# A nanobody against a bacterial L,D-transpeptidase domain

The target, a bacterial L,D-TPase catalytic domain-containing protein: MALGTAVAAAEPQLTLQQTARRLPQTGDPIWLLSLHVNEETVMHFDAVSGRAHRQDANRHQTGSLAPLPPGTYSVGEVEPLGPTDPAELGPLWIGIEPRFATGRGHLGIHLDPSANRNANSGTLGCIGLINPEAMADLASLVEQRQVRTLQVMN

The starting nanobody: QVQLVESGGGLVQAGGSLRLSCAASGSISSSNRMGWYRQAPGKQRELVATIYGDGIINYADSVKGRFTISRDNAKNTVYLQMNSLKPEDTAVYYCRHKIFEDEGAYEYWGQGTQVTVSS

Modelled complex:
């Protein structure tokens, strides 16, 4: 075993950043959700946040339908959803909590079943993944890597 | 608004039993998740048992076979029957209700009730 200490690995974390891409049918801006392990991007997922027409609204205001505000969030446990839960949240929920003061709460990462399909495309502020297989992959990685931190970049 | 009140905690000798209750006030969905969590001094809060809207029950491995969760939907009350108690079960026990809506998740916690198991 090497005698010297290895450089401490950064905790696994998620980042969310808006891209210049848009969903082709509904026009929602695409956000890139990326998983970083040891400061390397090891996986990325296309996502939406807020409504397409509310992207410039006040992101800290309750009820704005804007994307969730930038800052550091805690990432919770993966929770399965069932038939009595809202269909718009899909089959899996990962809660996220701002570590900063804001009017936005009750947020999470979930599948957006309406993404690119109809007028309900986008979310009310949560991070909505576009692809059901991507949501399942993200949930598995969050559990396996014990991801506890999300940085929303802008 | 949902308010949760736990009761039934206390001091008990190892091998003994306690029954915890958590009554919810206010309007809640009958499909919410109800559960019990516990936190021992210096440790993170951990899941003990959850009962889901469809009636499926999940227990932490450390309590399987000893603890039983149940609910009375008419009274919006969840129970935890704790048998064969061990000193390592000593903790503050918290009731949690979680409700999912189109805009996200709402989570409610009780104030906690102390369970102390003496050897």
């Amino acid at each position: 075993m090497a005698l010297g200490t290895a450089v401490a690995a950064a905790e696994p974390q998620l980042t969310l950043q808006q891209t210049a891409r848009r969903l082709p049918q509904t026009g929602d801006p695409i956000w890139l959700l990326s998983l970083h392990v040891n400061e390397e991007t090891v996986m990325h997922f296309d996502a939406v946040s807020g409504r397409a027409h509310r992207q410039d609204a006040n992101r800290h205001q309750t009820g704005s339908l804007a994307p969730l505000p930038p800052g550091t969030y805690s990432v919770g446990e993966v929770e399965p959803l069932g038939p009595t839960d809202p269909a718009e949240l899909g089959p899996l929920w990962i809660g996220i909590e701002p570590r900063f003061a804001t009017g936005r709460g009750h947020l999470g990462i979930h599948l957006d079943p309406s993404a690119n399909r109809n007028a309900n495309s986008g979310t009310l502020g949560c991070i909505g993944l576009i692809n059901p297989e991507a949501m399942a992959d993200l949930a598995s990685l969050v559990e396996q890597r014990q991801v506890r931190t999300l940085q929303v970049m802008n | 608004q949902v308010q949760l009140v736990e009761s039934g905690g206390g001091l008990v000798q190892a091998g003994g039993s306690l029954r915890l209750s958590c009554a919810a006030s206010g309007s809640i969905s009958s499909s919410n998740r109800m559960g019990w969590y516990r936190q021992a001094p210096g440790k993170q809060r951990e899941l003990v048992a959850t009962i889901y809207g469809d009636g499926i029950i999940n227990y932490a491995d450390s309590v399987k076979g000893r603890f039983t969760i149940s609910r009375d939907n008419a009274k919006n009350t969840v129970y935890l029957q704790m048998n064969s108690l061990k000193p390592e079960d000593t903790a503050v026990y918290y009731c949690r209700h979680k409700i999912f809506e189109d805009e996200g998740a709402y989570e409610y916690w009780g104030q906690g009730t102390q369970v102390t198991v003496s050897s």

The site combined acidic target residues (Glu77, Glu79, Asp85) with a largely hydrophobic surface (Pro80, Leu81, Pro86, Leu89, Trp93, Leu124) and His106. All structures and binding outcomes here were predicted from modelled interfaces, not measured.

Numbering runs sequentially along each chain rather than by an antibody scheme, and residues are the binder's unless assigned to the target. Each variant was built on, and compared with, the best design so far, called the parent sequence.

## The CDR1 and CDR3 contacts

Swapping in Ser31→Thr + Arg33→Tyr left a far weaker predicted binder, with no reliable pose. In CDR1, Ser31 had only grazed the target, whereas Arg33 had formed a salt bridge with target Asp85 and a hydrogen bond to target Pro80's backbone. A rigid aromatic ring may have fitted this polar spot poorly.

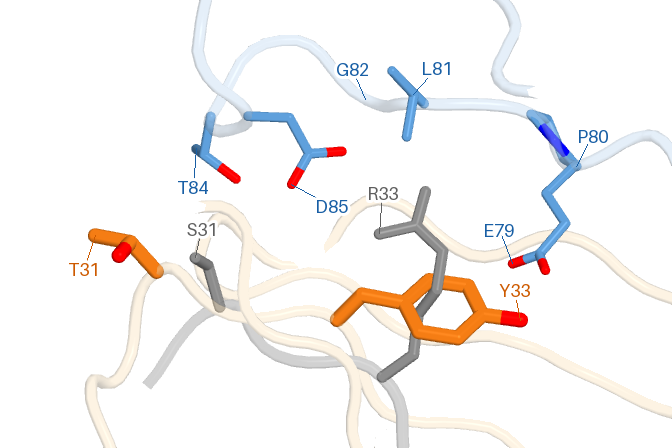
Ser31→Thr + Arg33→Tyr near target Pro80 and Asp85, with old side chains gray, new ones orange and target residues blue. Each close-up shows one of several predicted models, with close polar atoms joined by dashes; the text follows the consensus of the predictions, so the two can differ.

In the modelled complex, Phe100→Val + Asp102→Glu sharply reduced affinity, and no convincing arrangement emerged. Phe100 in CDR3 had rested against target Leu81, Pro86, Leu89 and Trp93, while Asp102 was peripheral. Valine was probably too small to span that patch.

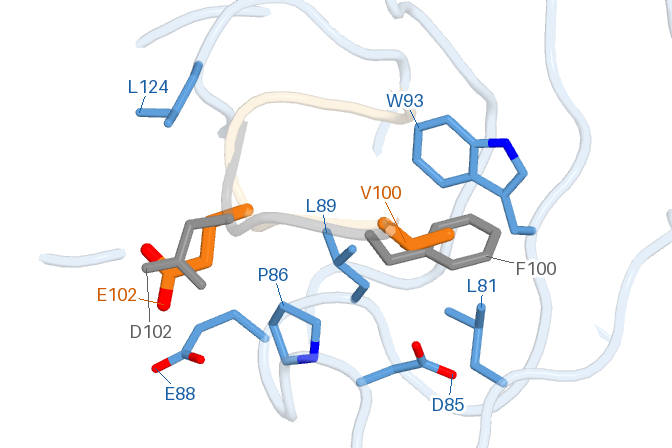
Phe100→Val + Asp102→Glu beside target Leu81, Pro86, Leu89 and Trp93.

## Around target Pro80 and Leu124

The Ile56→Ser + Glu103→Asp variant was predicted to bind more strongly and became the parent sequence. Ser56 in CDR2 brushed target Pro80, where isoleucine had made no lasting contact. Asp103 lay against target Leu124, as glutamate had. These small differences did not explain the gain.

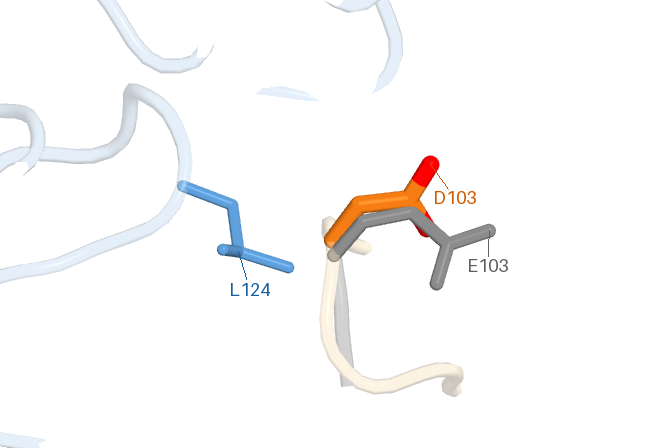
Glu103→Asp beside target Leu124.

By the model's reckoning, Ser30→Phe + Ser56→Leu was a weaker binder than the parent sequence. The serines had lightly touched target Thr84 and Pro80, respectively. Neither replacement kept a steady contact, so the added hydrophobic bulk apparently found no partner.

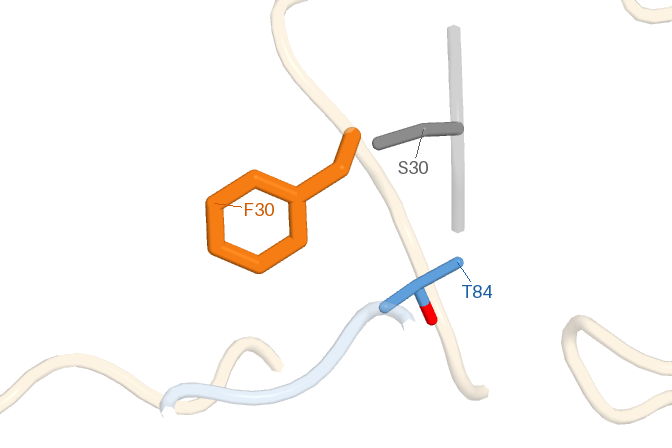
Ser30→Phe near target Thr84.

Introduced into the parent sequence, Asp103→Ile + Ala105→Glu produced a large predicted loss, leaving the pose uncertain. Ala105 had nestled against target Trp93 and hydrogen-bonded through its backbone to target His106. A long, charged side chain might have crowded that close approach, though the change beside target Leu124 could also have been responsible.

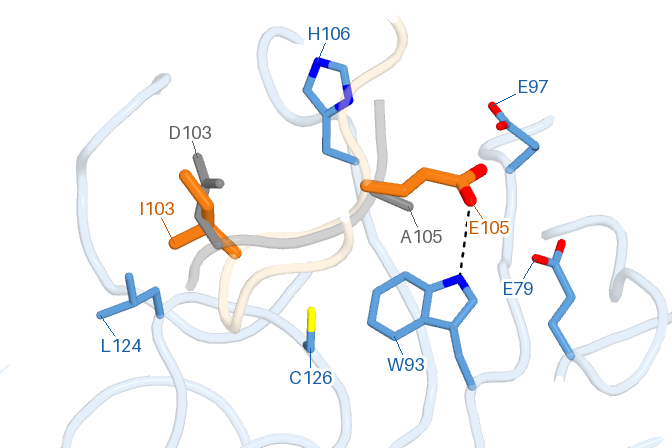
Asp103→Ile + Ala105→Glu near target Trp93, His106 and Leu124.

One would expect Gly53→Asp + Glu101→Asn to bind more weakly than the parent sequence. Asp53 gained packing and a hydrogen bond with target Thr84, but glycine's backbone-to-backbone bond with target Pro80 disappeared. Position 101 still only skimmed target Pro86 and Leu89. The new contacts seemed a poor trade for the backbone pairing.

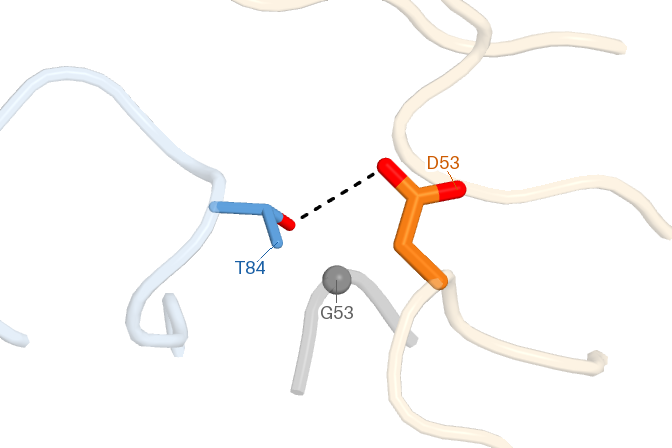
Gly53→Asp near target Thr84, with the old binder laid onto the new pose.

Swapping in Asp54→Ile + Asp103→Ile gave a much weaker predicted binder that could not be placed reliably. The aspartates had lain against target Pro80 and Leu124, respectively. Both variants containing Ile103 had now fared badly, suggesting that a hydrophobic neighbour did not guarantee a good fit for isoleucine, although it was never tested alone.

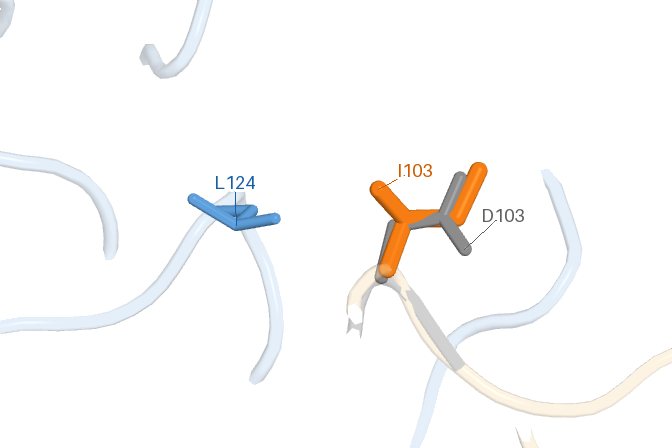
Asp103→Ile beside target Leu124.

For the modelled complex, Gly53→Tyr + Tyr106→Ser was strongly affinity-reducing, with no dependable pose. It put a large ring where glycine had paired with target Pro80 and removed the ring that had leaned on target His106. Crowding at the first site or lost packing at the second could have accounted for this.

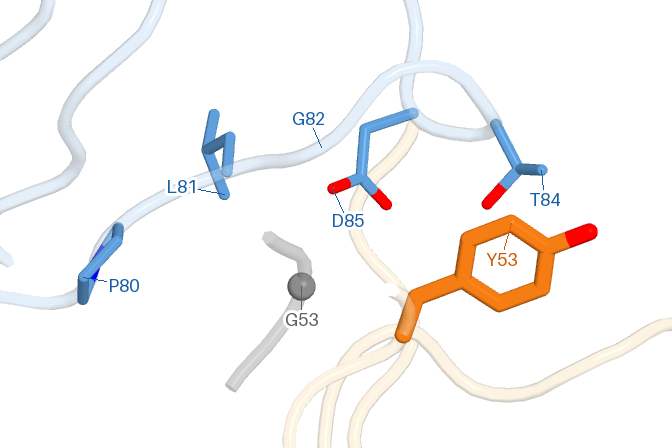
Gly53→Tyr near target Pro80, Leu81 and Gly82, with the variant laid onto the earlier design's pose.

## The acidic residues and the interface rim

The Lys98→Arg + Tyr106→Phe variant was predicted to bind far less strongly, and its placement was unresolved. Lys98 had formed a salt bridge with target Glu79, and Tyr106 had contacted target His106. Charge and aromatic character were both preserved, so arginine's bulkier tip or the missing hydroxyl may have mattered.

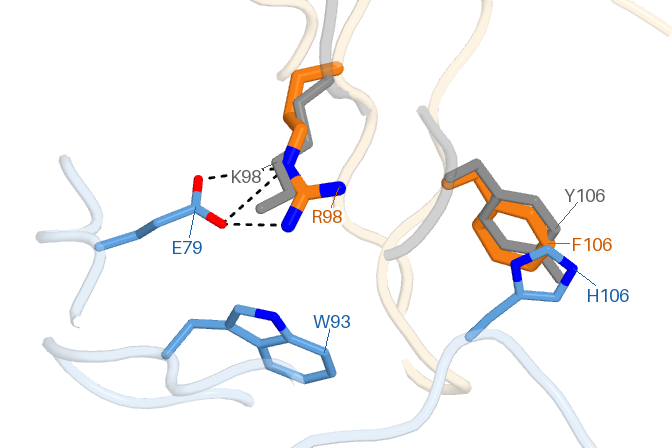
Lys98→Arg + Tyr106→Phe near target Glu79, Trp93 and His106.

By the model's reckoning, Asn32→Ser + Glu101→Arg was about as good as the parent sequence, which was retained. Ser32 added a hydrogen bond to target Thr84, and Asp102 settled against target Leu124, without net benefit. Arg101 remained at the fringe of target Pro86 and Leu89, where its charge probably mattered little.

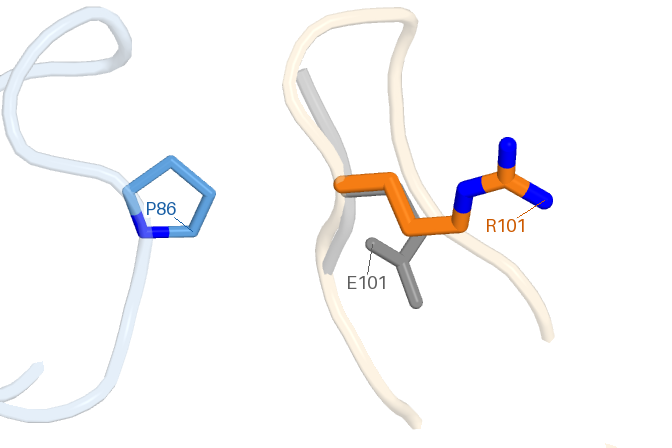
Glu101→Arg near target Pro86.

Introducing Lys98→Val + Glu101→Arg produced essentially no change in predicted binding and was not carried forward. Arg101 was again peripheral. Valine gave up the salt bridge to target Glu79, but Arg96 formed one instead, suggesting that a neighbour could take over lysine's role.

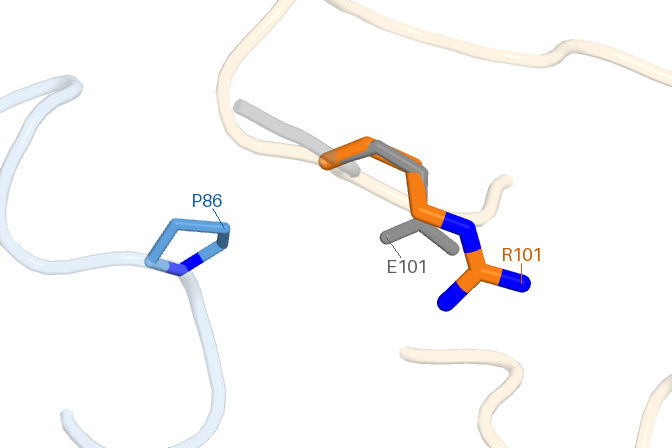
Glu101→Arg beside target Pro86.

One would expect Gly53→Ser + Gly104→Val to bind much more weakly, and no credible pose was found. Gly53 had bonded to target Pro80, while Gly104 had grazed target Trp93, His106 and Cys126. Glycine allows close approaches and unusual backbone angles, which either loop may have needed. Every variant replacing Gly53 had lost ground.

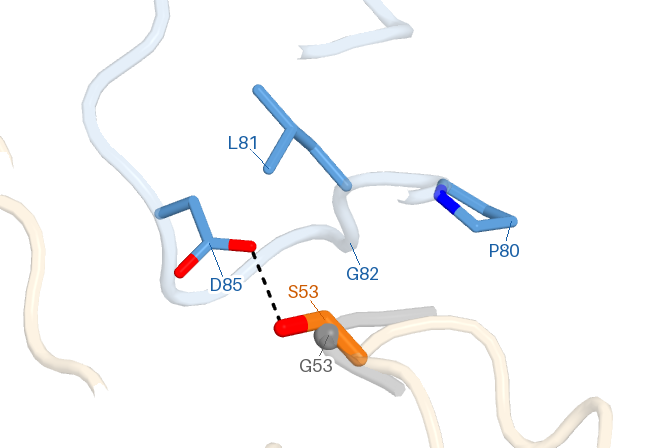
Gly53→Ser near target Pro80, Leu81 and Gly82.

Swapping in Tyr52→Lys + Asp103→Leu left a weaker predicted binder. Tyr52 had covered target Glu79 and Pro80, whereas lysine merely brushed the proline and formed no salt bridge. Leu103 kept the contact with target Leu124. Losing the ring was a plausible cause, though leucine may have contributed.

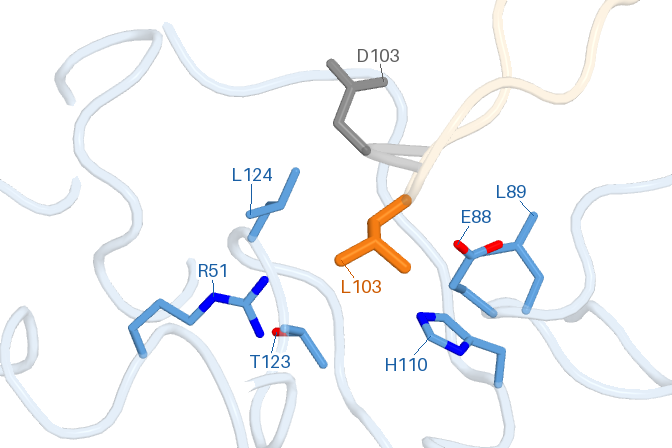
Asp103→Leu among target Glu88, Leu89, Thr123 and Leu124.

In the modelled complex, Asn58→Lys + Glu101→His enhanced affinity, and this variant became the parent sequence. Asn58 in CDR2 had made no steady contact, but lysine reached target Glu77 to form a salt bridge. His101 stayed marginal, making the new charge pair the likelier explanation.

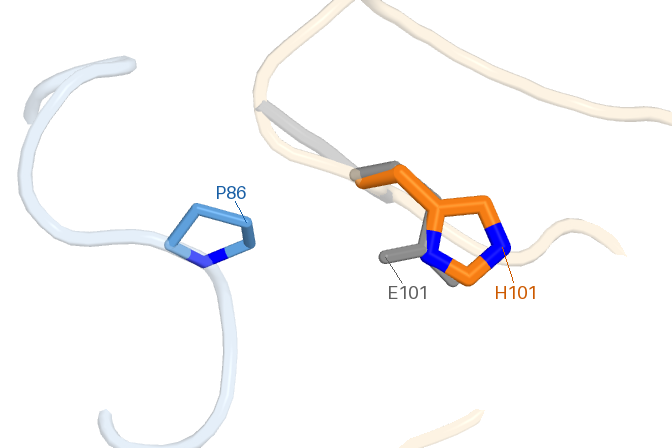
Glu101→His near target Pro86.

## The hydrophobic patch and its border

The Tyr52→Ile + Phe100→His variant was predicted to bind far less strongly than the parent sequence. Ile52 lost tyrosine's packing on target Glu79 and Pro80. His100 kept target Leu81 and Trp93 and hydrogen-bonded to target Glu79, but let go of target Asp85, Pro86 and Leu89. New hydrogen bonds, including two from CDR1, apparently could not replace broad aromatic packing.

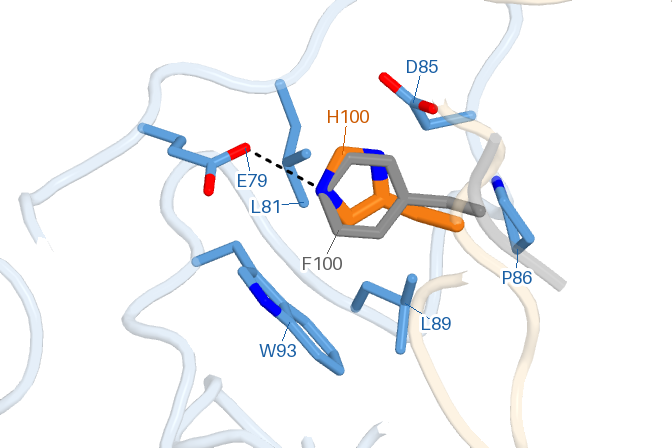
Phe100→His among target Glu79, Leu81, Pro86, Leu89 and Trp93.

By the model's reckoning, Asn32→Ser + Asp102→Ile was a stronger binder, and it became the parent sequence. Ser32 made no steady contact, but Ile102 pressed against target Glu88 and Leu124, replacing aspartate's glancing touches. A nonpolar side chain plausibly suited this rim better. Tyr37 and Arg96 also engaged target Glu77 while some packing elsewhere lapsed, so the cause remained uncertain.

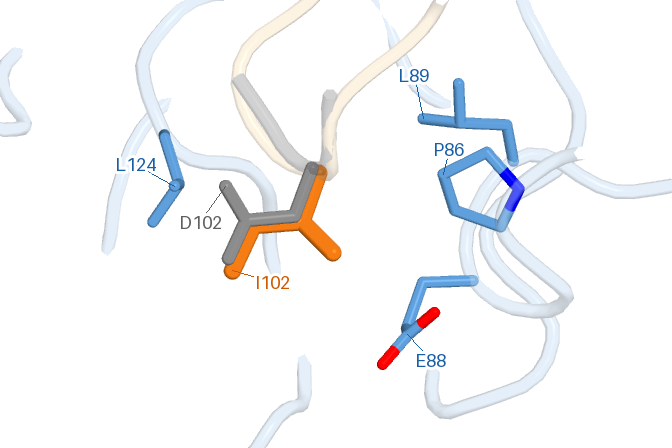
Asp102→Ile among target Pro86, Glu88, Leu89 and Leu124.

Introduced into the parent sequence, Arg33→Thr + Lys98→Val produced a predicted gain and was kept. Arginine's salt bridges to target Glu79 and Asp85 disappeared, as did lysine's to target Glu79, and Tyr37 and Arg96 released target Glu77. Instead, Thr33 hydrogen-bonded to target Glu79 and Ser32 to target Asp85, while Tyr52 regained target Glu79 and Gly53 paired with target Pro80. Shorter side chains may have let the loops sit closer.

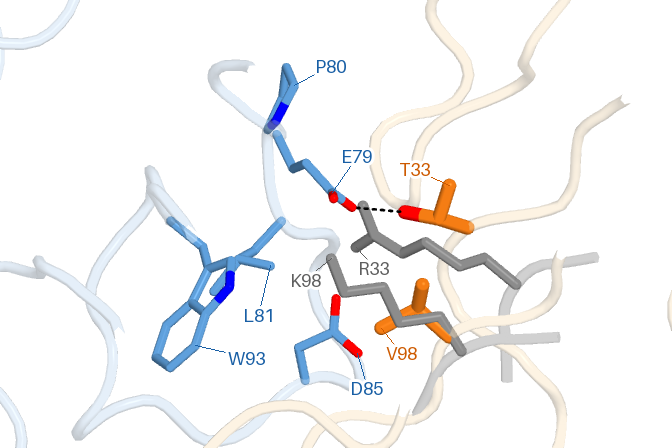
Arg33→Thr + Lys98→Val near target Glu79, Pro80 and Asp85.

## What the target asks of a binder

That last variant was the best overall, with a confidently modelled interface and far stronger predicted binding than the start: QVQLVESGGGLVQAGGSLRLSCAASGSISSSSTMGWYRQAPGKQRELVATIYGDGSIKYADSVKGRFTISRDNAKNTVYLQMNSLKPEDTAVYYCRHVIFHIDGAYEYWGQGTQVTVSS

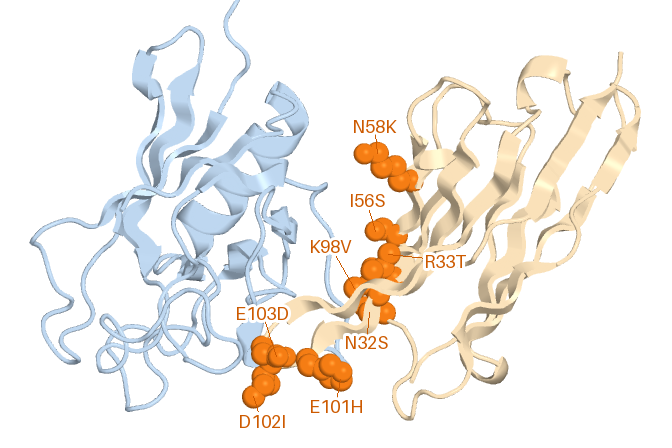
The final complex, with the target pale blue, the binder pale orange and side chains that differ from the start as orange spheres.

Because changes came in pairs, individual preferences remain inferences. The predictions favor an aromatic core: Phe100 across target Leu81, Pro86, Leu89 and Trp93, Tyr52 over target Glu79 and Pro80, and Tyr106 against target His106. They favor small residues where backbones meet, namely Gly53 at target Pro80 and Ala105 at target His106, with Gly104 alongside. Beside target Leu124, they favor hydrophobic Ile102 but short, polar Asp103.

At the acidic residues, the favored arrangement pairs Lys58 with target Glu77, Arg96 and Thr33 with target Glu79, and Ser32 with target Asp85. Placement appears to matter more than total positive charge, and position 101 seems tolerant. The predictions argue against replacing the core aromatics, enlarging the small loop residues, putting a ring at 33 or a hydrophobe at 103, and adding bulk at 30 and 56, where it found nothing to touch.